# Fitting a nanobody to a bacterial DUF3846 protein

The surface covered by this nanobody was a group of strands, bordered by loops and parts of helices, on a bacterial DUF3846 domain-containing protein. It offered a mixture of hydrophobic, acidic and basic side chains.

Target sequence: MKAILIDPRGKPPVSEIDVVNELEPLQKIVGGYLEAHRLESGDLLLVDEDYNMKANPKFKGKFDIKWVVRPGRTRTDIFGGRGLIVGSKGDNFTDPKLNLLAASRLANIHIS

Starting nanobody, numbered sequentially along the chain: EVQLQESGGGLVQAGGSLRLSCAASGRFFSVSPMGWFRQAPGKEREFVAEISVSGGRTYYADSVKGRFTISRDNAKNTVYLQMNSLKPEDTAVYYCAAGFGGLRIASYWGQGTQVTVSS

Computed backbone of the complex, before any changes:
């Protein structure tokens, strides 16, 4: 399965990778138990649910996503560590609808 | 689609206990925080409890803290609400809920189960 990796300390920080579509391999990539966030494309952003509770997280750095809550209102959500963007069809993960360029514009990597 | 089905509601005397169950379908259970909300007649739906994907973090409304316990069994795709020391003001329809992420915006709801606490 294809996925888009957001890694604030990575070079490049946003890349396309192949992943095993199973819970444990996906958790290993992210470095913790997964929490899903729905993107405007209908794709899911998978992040470490406990990043902010960890004294020494495996993957460091932060990024944010800006999305429209409703017409005329936006929200910025900040995430720690790695993120994985995957597609969603029914109750299964699939290849993302977002391409690498669109995901690179969506994710704002925090420097420092 | 995620489907949620509650069970375990009923009539109980004050001071008694009930255990609610919520069976969830689909892969999203393994990546979704789960929660319970309740709605008494003529009142707004209110938050009761939430549990993280791993089960390692729990959150409770002040009105139920110390009396209610949320838990989950990811192998059975089931979330539970253990309700102890029940009071008449706990009388409500209890809804299982699933959401996507830390926004606490529930995207999926069960049909609800009635809990009635008599004095």
């Amino acid at each position: 399965m294809k996925a888009i990796l957001i890694d604030p300390r990575g070079k490049p920080p946003v890349s396309e990778i192949d992943v095993v579509n199973e819970l444990e391999p996906l958790q290993k990539i992210v470095g913790g138990y997964l929490e899903a966030h729905r993107l405007e494309s209908g794709d899911l952003l998978l992040v470490d649910e406990d990043y902010n509770m960890k004294a020494n997280p495996k993957f460091k750095g932060k990024f944010d996503i800006k999305w429209v809550v409703r017409p005329g209102r936006t929200r910025t959500d900040i995430f720690g560590g790695r993120g994985l963007i995957v597609g969603s069809k029914g109750d299964n993960f699939t290849d993302p609808k977002l391409n690498l360029l669109a995901a690179s514009r969506l994710a704002n990597i925090h420097i420092s | 689609e995620v489907q949620l089905q509650e069970s375990g509601g009923g009539l109980v005397q004050a001071g008694g206990s009930l255990r609610l169950s919520c069976a969830a379908s689909g892969r999203f259970f393994s990546v979704s925080p789960m929660g319970w909300f309740r709605q008494a007649p003529g009142k707004e739906r209110e938050f009761v409890a939430e549990i993280s994907v791993s089960g390692g973090r729990t959150y409770y409304a002040d009105s139920v803290k110390g009396r209610f316990t949320i838990s989950r069994d990811n192998a059975k795709n089931t979330v539970y609400l253990q309700m102890n020391s029940l009071k008449p003001e706990d009388t409500a329809v209890y809804y299982c809920a699933a959401g996507f992420g830390g926004l606490r915006i529930a995207s999926y709801w069960g049909q609800g189960t009635q809990v009635t606490v008599s004095s």

All structures were predicted, and each outcome rested on a computed assessment of the interface rather than a measurement. Each round altered the reference, meaning the best design so far. Residues belong to the binder unless assigned to the target.

## Round 1: V53N and S54T

V53N with S54T was flagged for a possible loss of predicted affinity. Neither this CDR2 variant nor the starting design could be placed reliably on the target, so contacts offered no explanation.

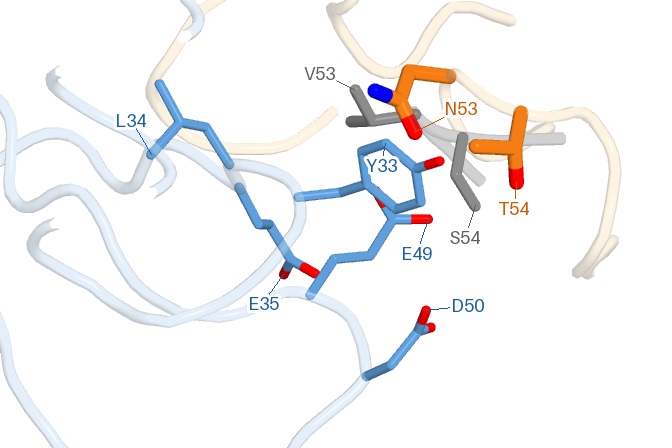
V53N and S54T near target Y33, E49 and D50, with old side chains gray, new ones orange and target residues blue. In every panel, a dashed line is a polar contact in that particular model; the text follows the consensus of the predictions, so the two can differ.

## Round 2: S54D

Following S54D, the complex showed impaired predicted binding. The replacement put a negative charge in CDR2, but with the binder's placement still uncertain, no particular repulsion could be blamed. The starting design remained the reference.

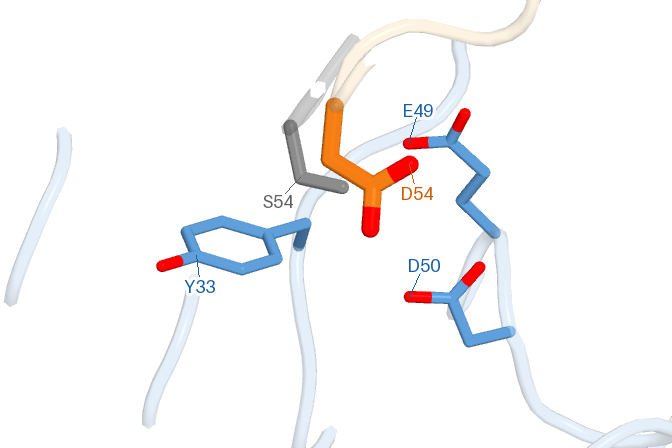
S54D near target Y33, E49 and D50.

## Round 3: S107E

Here S107E raised predicted binding. The binder now took a defined position, with E107 in CDR3 forming a salt bridge to target R38. Longer than serine and negatively charged, glutamate plausibly anchored the loop to this strand arginine. It was carried forward.

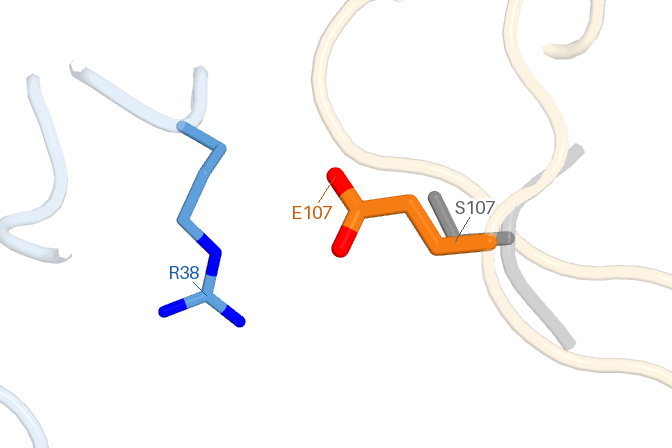
S107E beside target R38.

## Round 4: F100N

The F100N replacement was roughly neutral for predicted affinity and was not kept. In CDR3, F100 had rested against target A36, H37, R38 and L44. Asparagine retained target H37 and R38 and hydrogen-bonded to the latter's backbone, perhaps offsetting the lost hydrophobic contact.

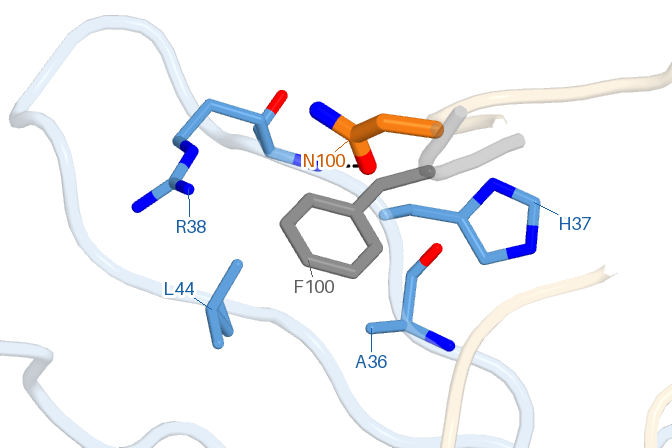
F100N among target A36, H37, R38 and L44.

## Round 5: F28I, L103D and A106P

Computationally, the binder carrying F28I, L103D and A106P bound better than the reference and replaced it. In CDR1, F28 had contacted target L44, D91, N92 and F93. The smaller isoleucine stayed against target L44, while its backbone hydrogen-bonded to target D91. In CDR3, D103 grazed target V69, whereas leucine had had no stable partner, and position 106 remained without one. No single replacement could be credited.

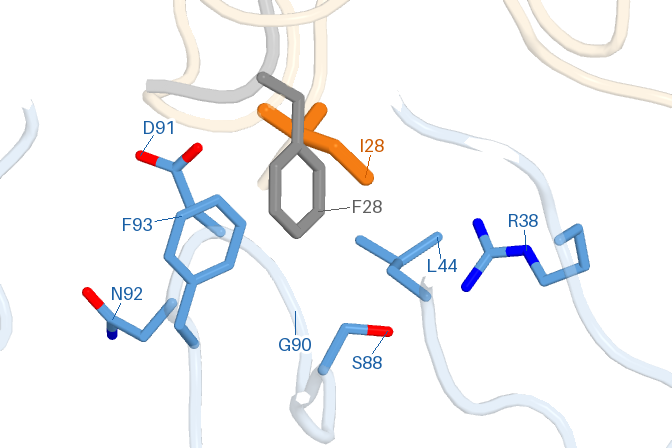
F28I near target L44, D91, N92 and F93.

## Round 6: P33A and G56D

P33A with G56D drew a flag for a possible drop in predicted affinity, and the pair was set aside. Alanine lost proline's contact from CDR1 to target E35, while D56 brought a negative charge in CDR2 near target D50. Lost packing or repulsion could each have contributed.

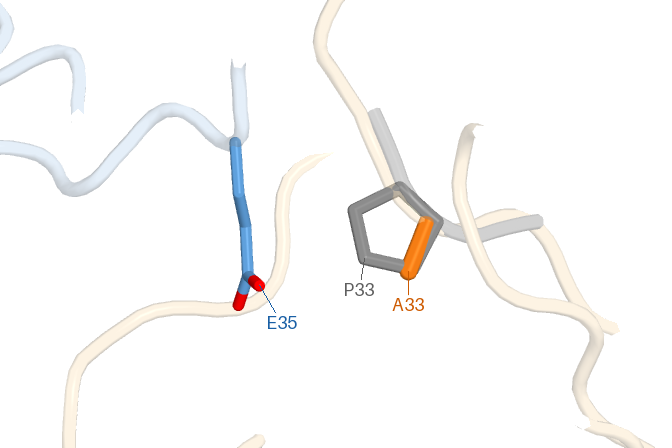
P33A beside target E35.

## Round 7: I28R

Following I28R, the modelled complex showed weaker binding, so I28 stayed. Arginine preserved the contacts with target L44 and D91 and added a hydrogen bond to target S88. Elsewhere, despite other gains, S54 left target Y33 and F100 left target A36, suggesting a costly rearrangement.

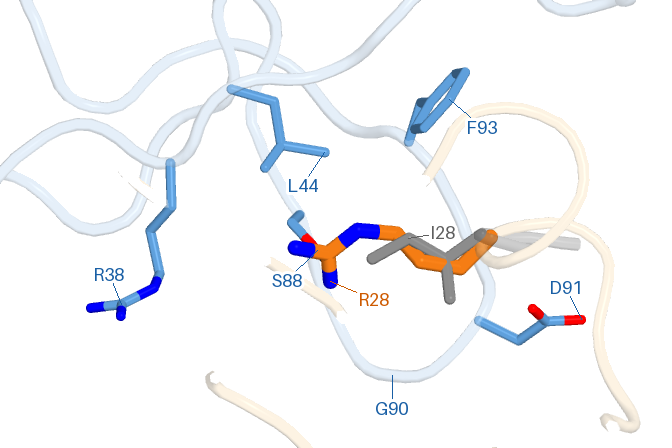
I28R near target L44, S88 and D91.

## Round 8: G56D and G99L

Here G56D with G99L raised predicted binding greatly, and both entered the reference. Neither glycine had held a target contact. L99 in CDR3 made none either, and D56 sat near the like-charged target E49.

The gains appeared elsewhere: S30 met target L23, V31 met target L46, and D103 formed a salt bridge with target R75. Replacing flexible glycines may have steadied the loops in a more suitable shape.

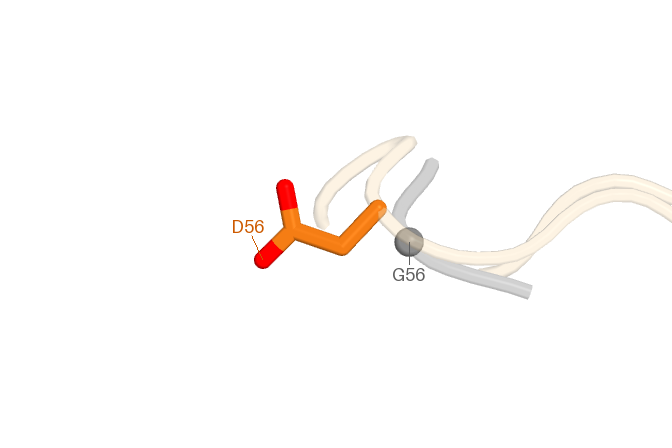
G56D, with no target residue close enough to be drawn.

## Round 9: S30I

The S30I replacement sharply reduced predicted affinity and was discarded. Both side chains touched target L23 from CDR1, but G101 lost its backbone hydrogen bond with target A36, and I105 left target V69. The bulkier, branched residue may have shifted the binder enough to disturb CDR3.

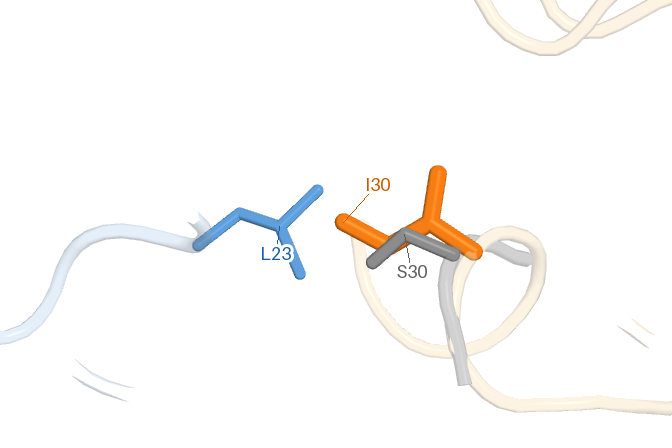
S30I beside target L23.

## Round 10: G26D and G101A

Computationally, the binder carrying G26D and G101A bound less well than the reference, which stood. D26 in CDR1 retained the backbone hydrogen bond to target D91. A101 touched target E35 and H37 but gave up glycine's backbone bond with target A36, suggesting that even a methyl group hindered this pairing. Its effect was not isolated, however.

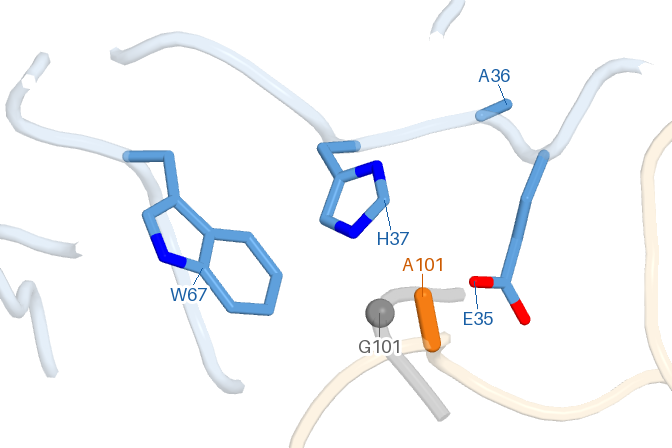
G101A near target E35, A36, H37 and W67.

## Round 11: R27L and F100V

R27L with F100V was flagged as possibly making no difference to predicted affinity, and neither was kept. Leucine in CDR1 lost arginine's hydrogen bonds to target N21 and D91. Valine exchanged the ring's contacts with target A36, R38 and L44 for target W67. A new salt bridge from R104 to target E35 may have helped compensate.

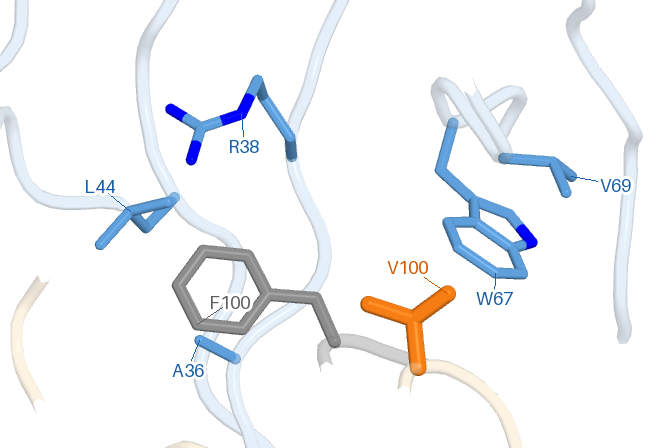
F100V among target A36, R38, L44 and W67.

## Round 12: E107D

Following E107D, predicted binding was severely impaired, so glutamate stayed. The salt bridge to target R38 survived, but D103 lost its bridge to target R75 and I105 left target V69. Aspartate is one carbon shorter, and reaching the same partner may have pulled CDR3 out of place.

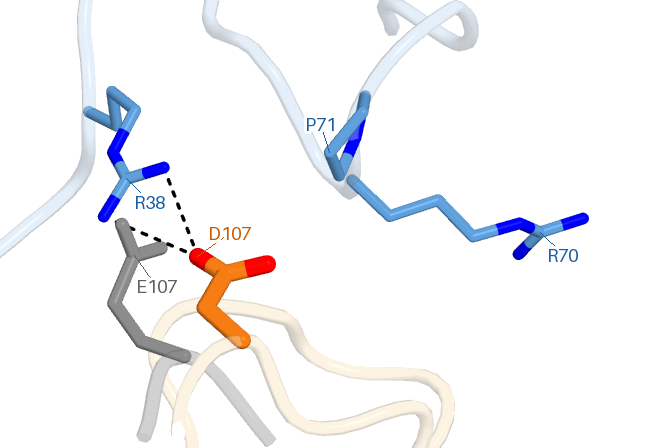
E107D near target R38, R70 and P71.

## Round 13: P33A

Here P33A alone raised predicted binding and was adopted. The contact with target E35 again disappeared, but V53 now lay against target E49 and R57 formed a salt bridge with it. Removing proline perhaps let CDR2 settle differently.

This design differed from the unsuccessful one in round 6 only by G99L. That leucine therefore mattered, apparently through an indirect effect.

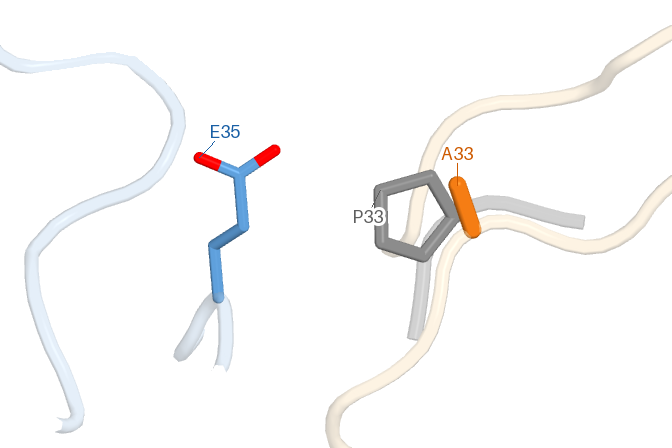
P33A and the neighboring target E35.

## Round 14: V31L, V53Y and F100V

Together, V31L, V53Y and F100V greatly reduced predicted affinity and were rejected. The binder no longer had a reliable placement. V31 had nestled among target L34, A36, L46 and F93, V53 against target Y33, E35 and E49, and F100 against target A36, R38 and L44. With all three CDRs altered, the cause could not be assigned.

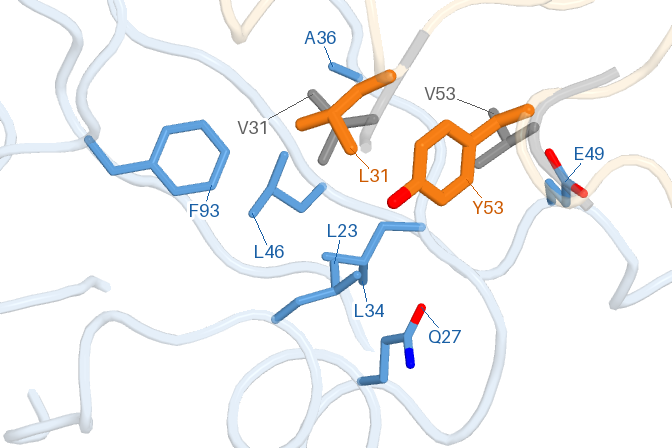
V31L and V53Y near target L34, A36, L46, E49 and F93.

## Round 15: V53R

Computationally, the binder carrying V53R bound far less well than the reference, so valine stayed. It had supplied compact packing and a backbone hydrogen bond to target E49, whereas arginine left the whole placement uncertain. Although its charge complemented the nearby acids, arginine was probably too large for the site.

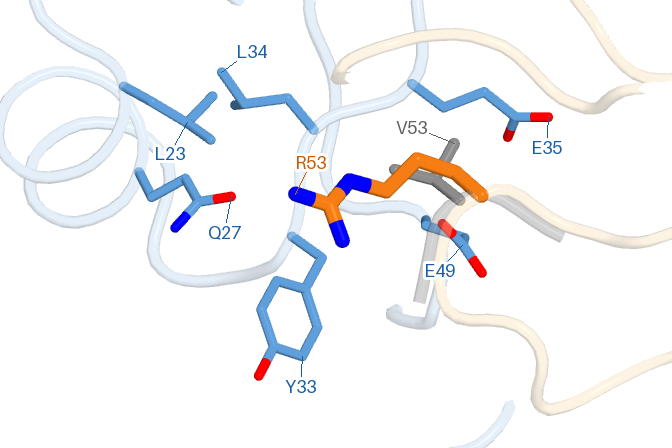
V53R near target Y33, E35 and E49.

## Round 16: F100M, E107Q and Y108Q

F100M, E107Q and Y108Q were flagged for a possible large loss of predicted affinity and were dropped. All three original CDR3 residues had engaged target R38, through packing, a salt bridge and a hydrogen bond respectively. Afterwards M100 touched only target A36, Q107 merely brushed target R38, and Q108 had no stable partner. Dismantling this cluster was the likely cause.

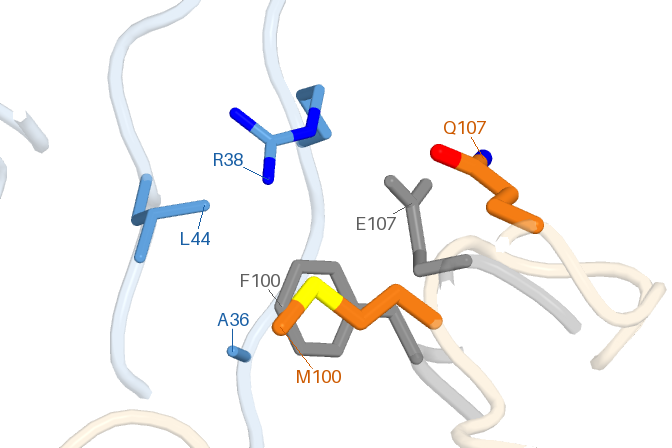
F100M and E107Q near target A36, R38 and L44.

## Round 17: V31I and G102R

Following V31I and G102R, the complex showed improved predicted binding, and both were kept. I31 preserved valine's contacts with target L34, A36, L46 and F93 and its backbone bond to target A36, perhaps filling the hydrophobic patch more fully.

In CDR3, G102 had only skimmed the target. Arginine hydrogen-bonded to the backbone of target I78 and lay against target F79, while R104 gained a salt bridge to target E35. The two replacements' contributions were not separated.

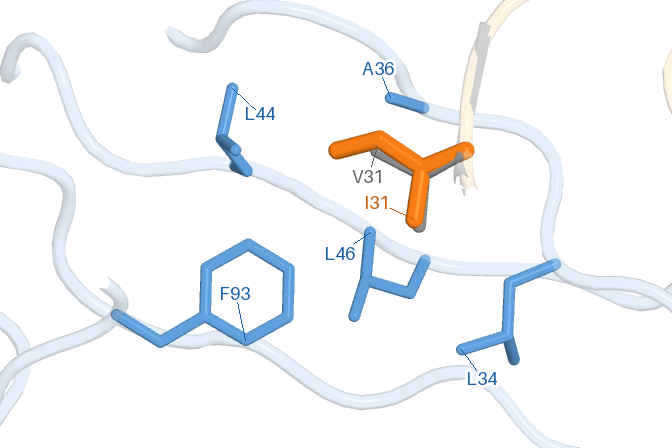
V31I among target L34, A36, L44, L46 and F93.

## What this target wants from a binder

The best design came from round 17 and was predicted to bind far better than the start. It carried F28I, V31I, P33A, G56D, G99L, G102R, L103D, A106P and S107E.

Final sequence: EVQLQESGGGLVQAGGSLRLSCAASGRIFSISAMGWFRQAPGKEREFVAEISVSGDRTYYADSVKGRFTISRDNAKNTVYLQMNSLKPEDTAVYYCAALFGRDRIPEYWGQGTQVTVSS

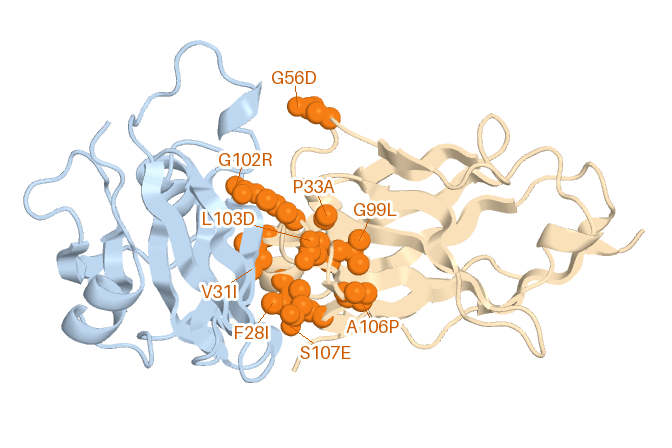
The final complex, with the target pale blue, the binder pale orange and side chains that differ from the start as orange spheres.

The predictions favored a binder that paired its backbone with target A36 through position 31 and a glycine at 101, with valine or isoleucine at 31 covering the adjoining hydrophobic patch. They favored glutamate at 107 for target R38, supported by Y108 and F100, although position 100 tolerated asparagine.

Around this center, the favored design set D103 against target R75, R104 against target E35, R57 against target E49 and D50, and R102 against target I78 and F79. The backbone of residues 26 to 28 held target D91, while the compact V53 and S54 met target Y33 and E49. Leucine at 99 and, alongside it, alanine at 33 helped without direct contact.

The predictions disfavored isoleucine at 30, arginine at 28 or 53, aspartate at 54, a shorter acid at 107 and removal of the contacts around target R38. A replacement that kept its own contacts could still lower predicted binding, apparently by disturbing those elsewhere.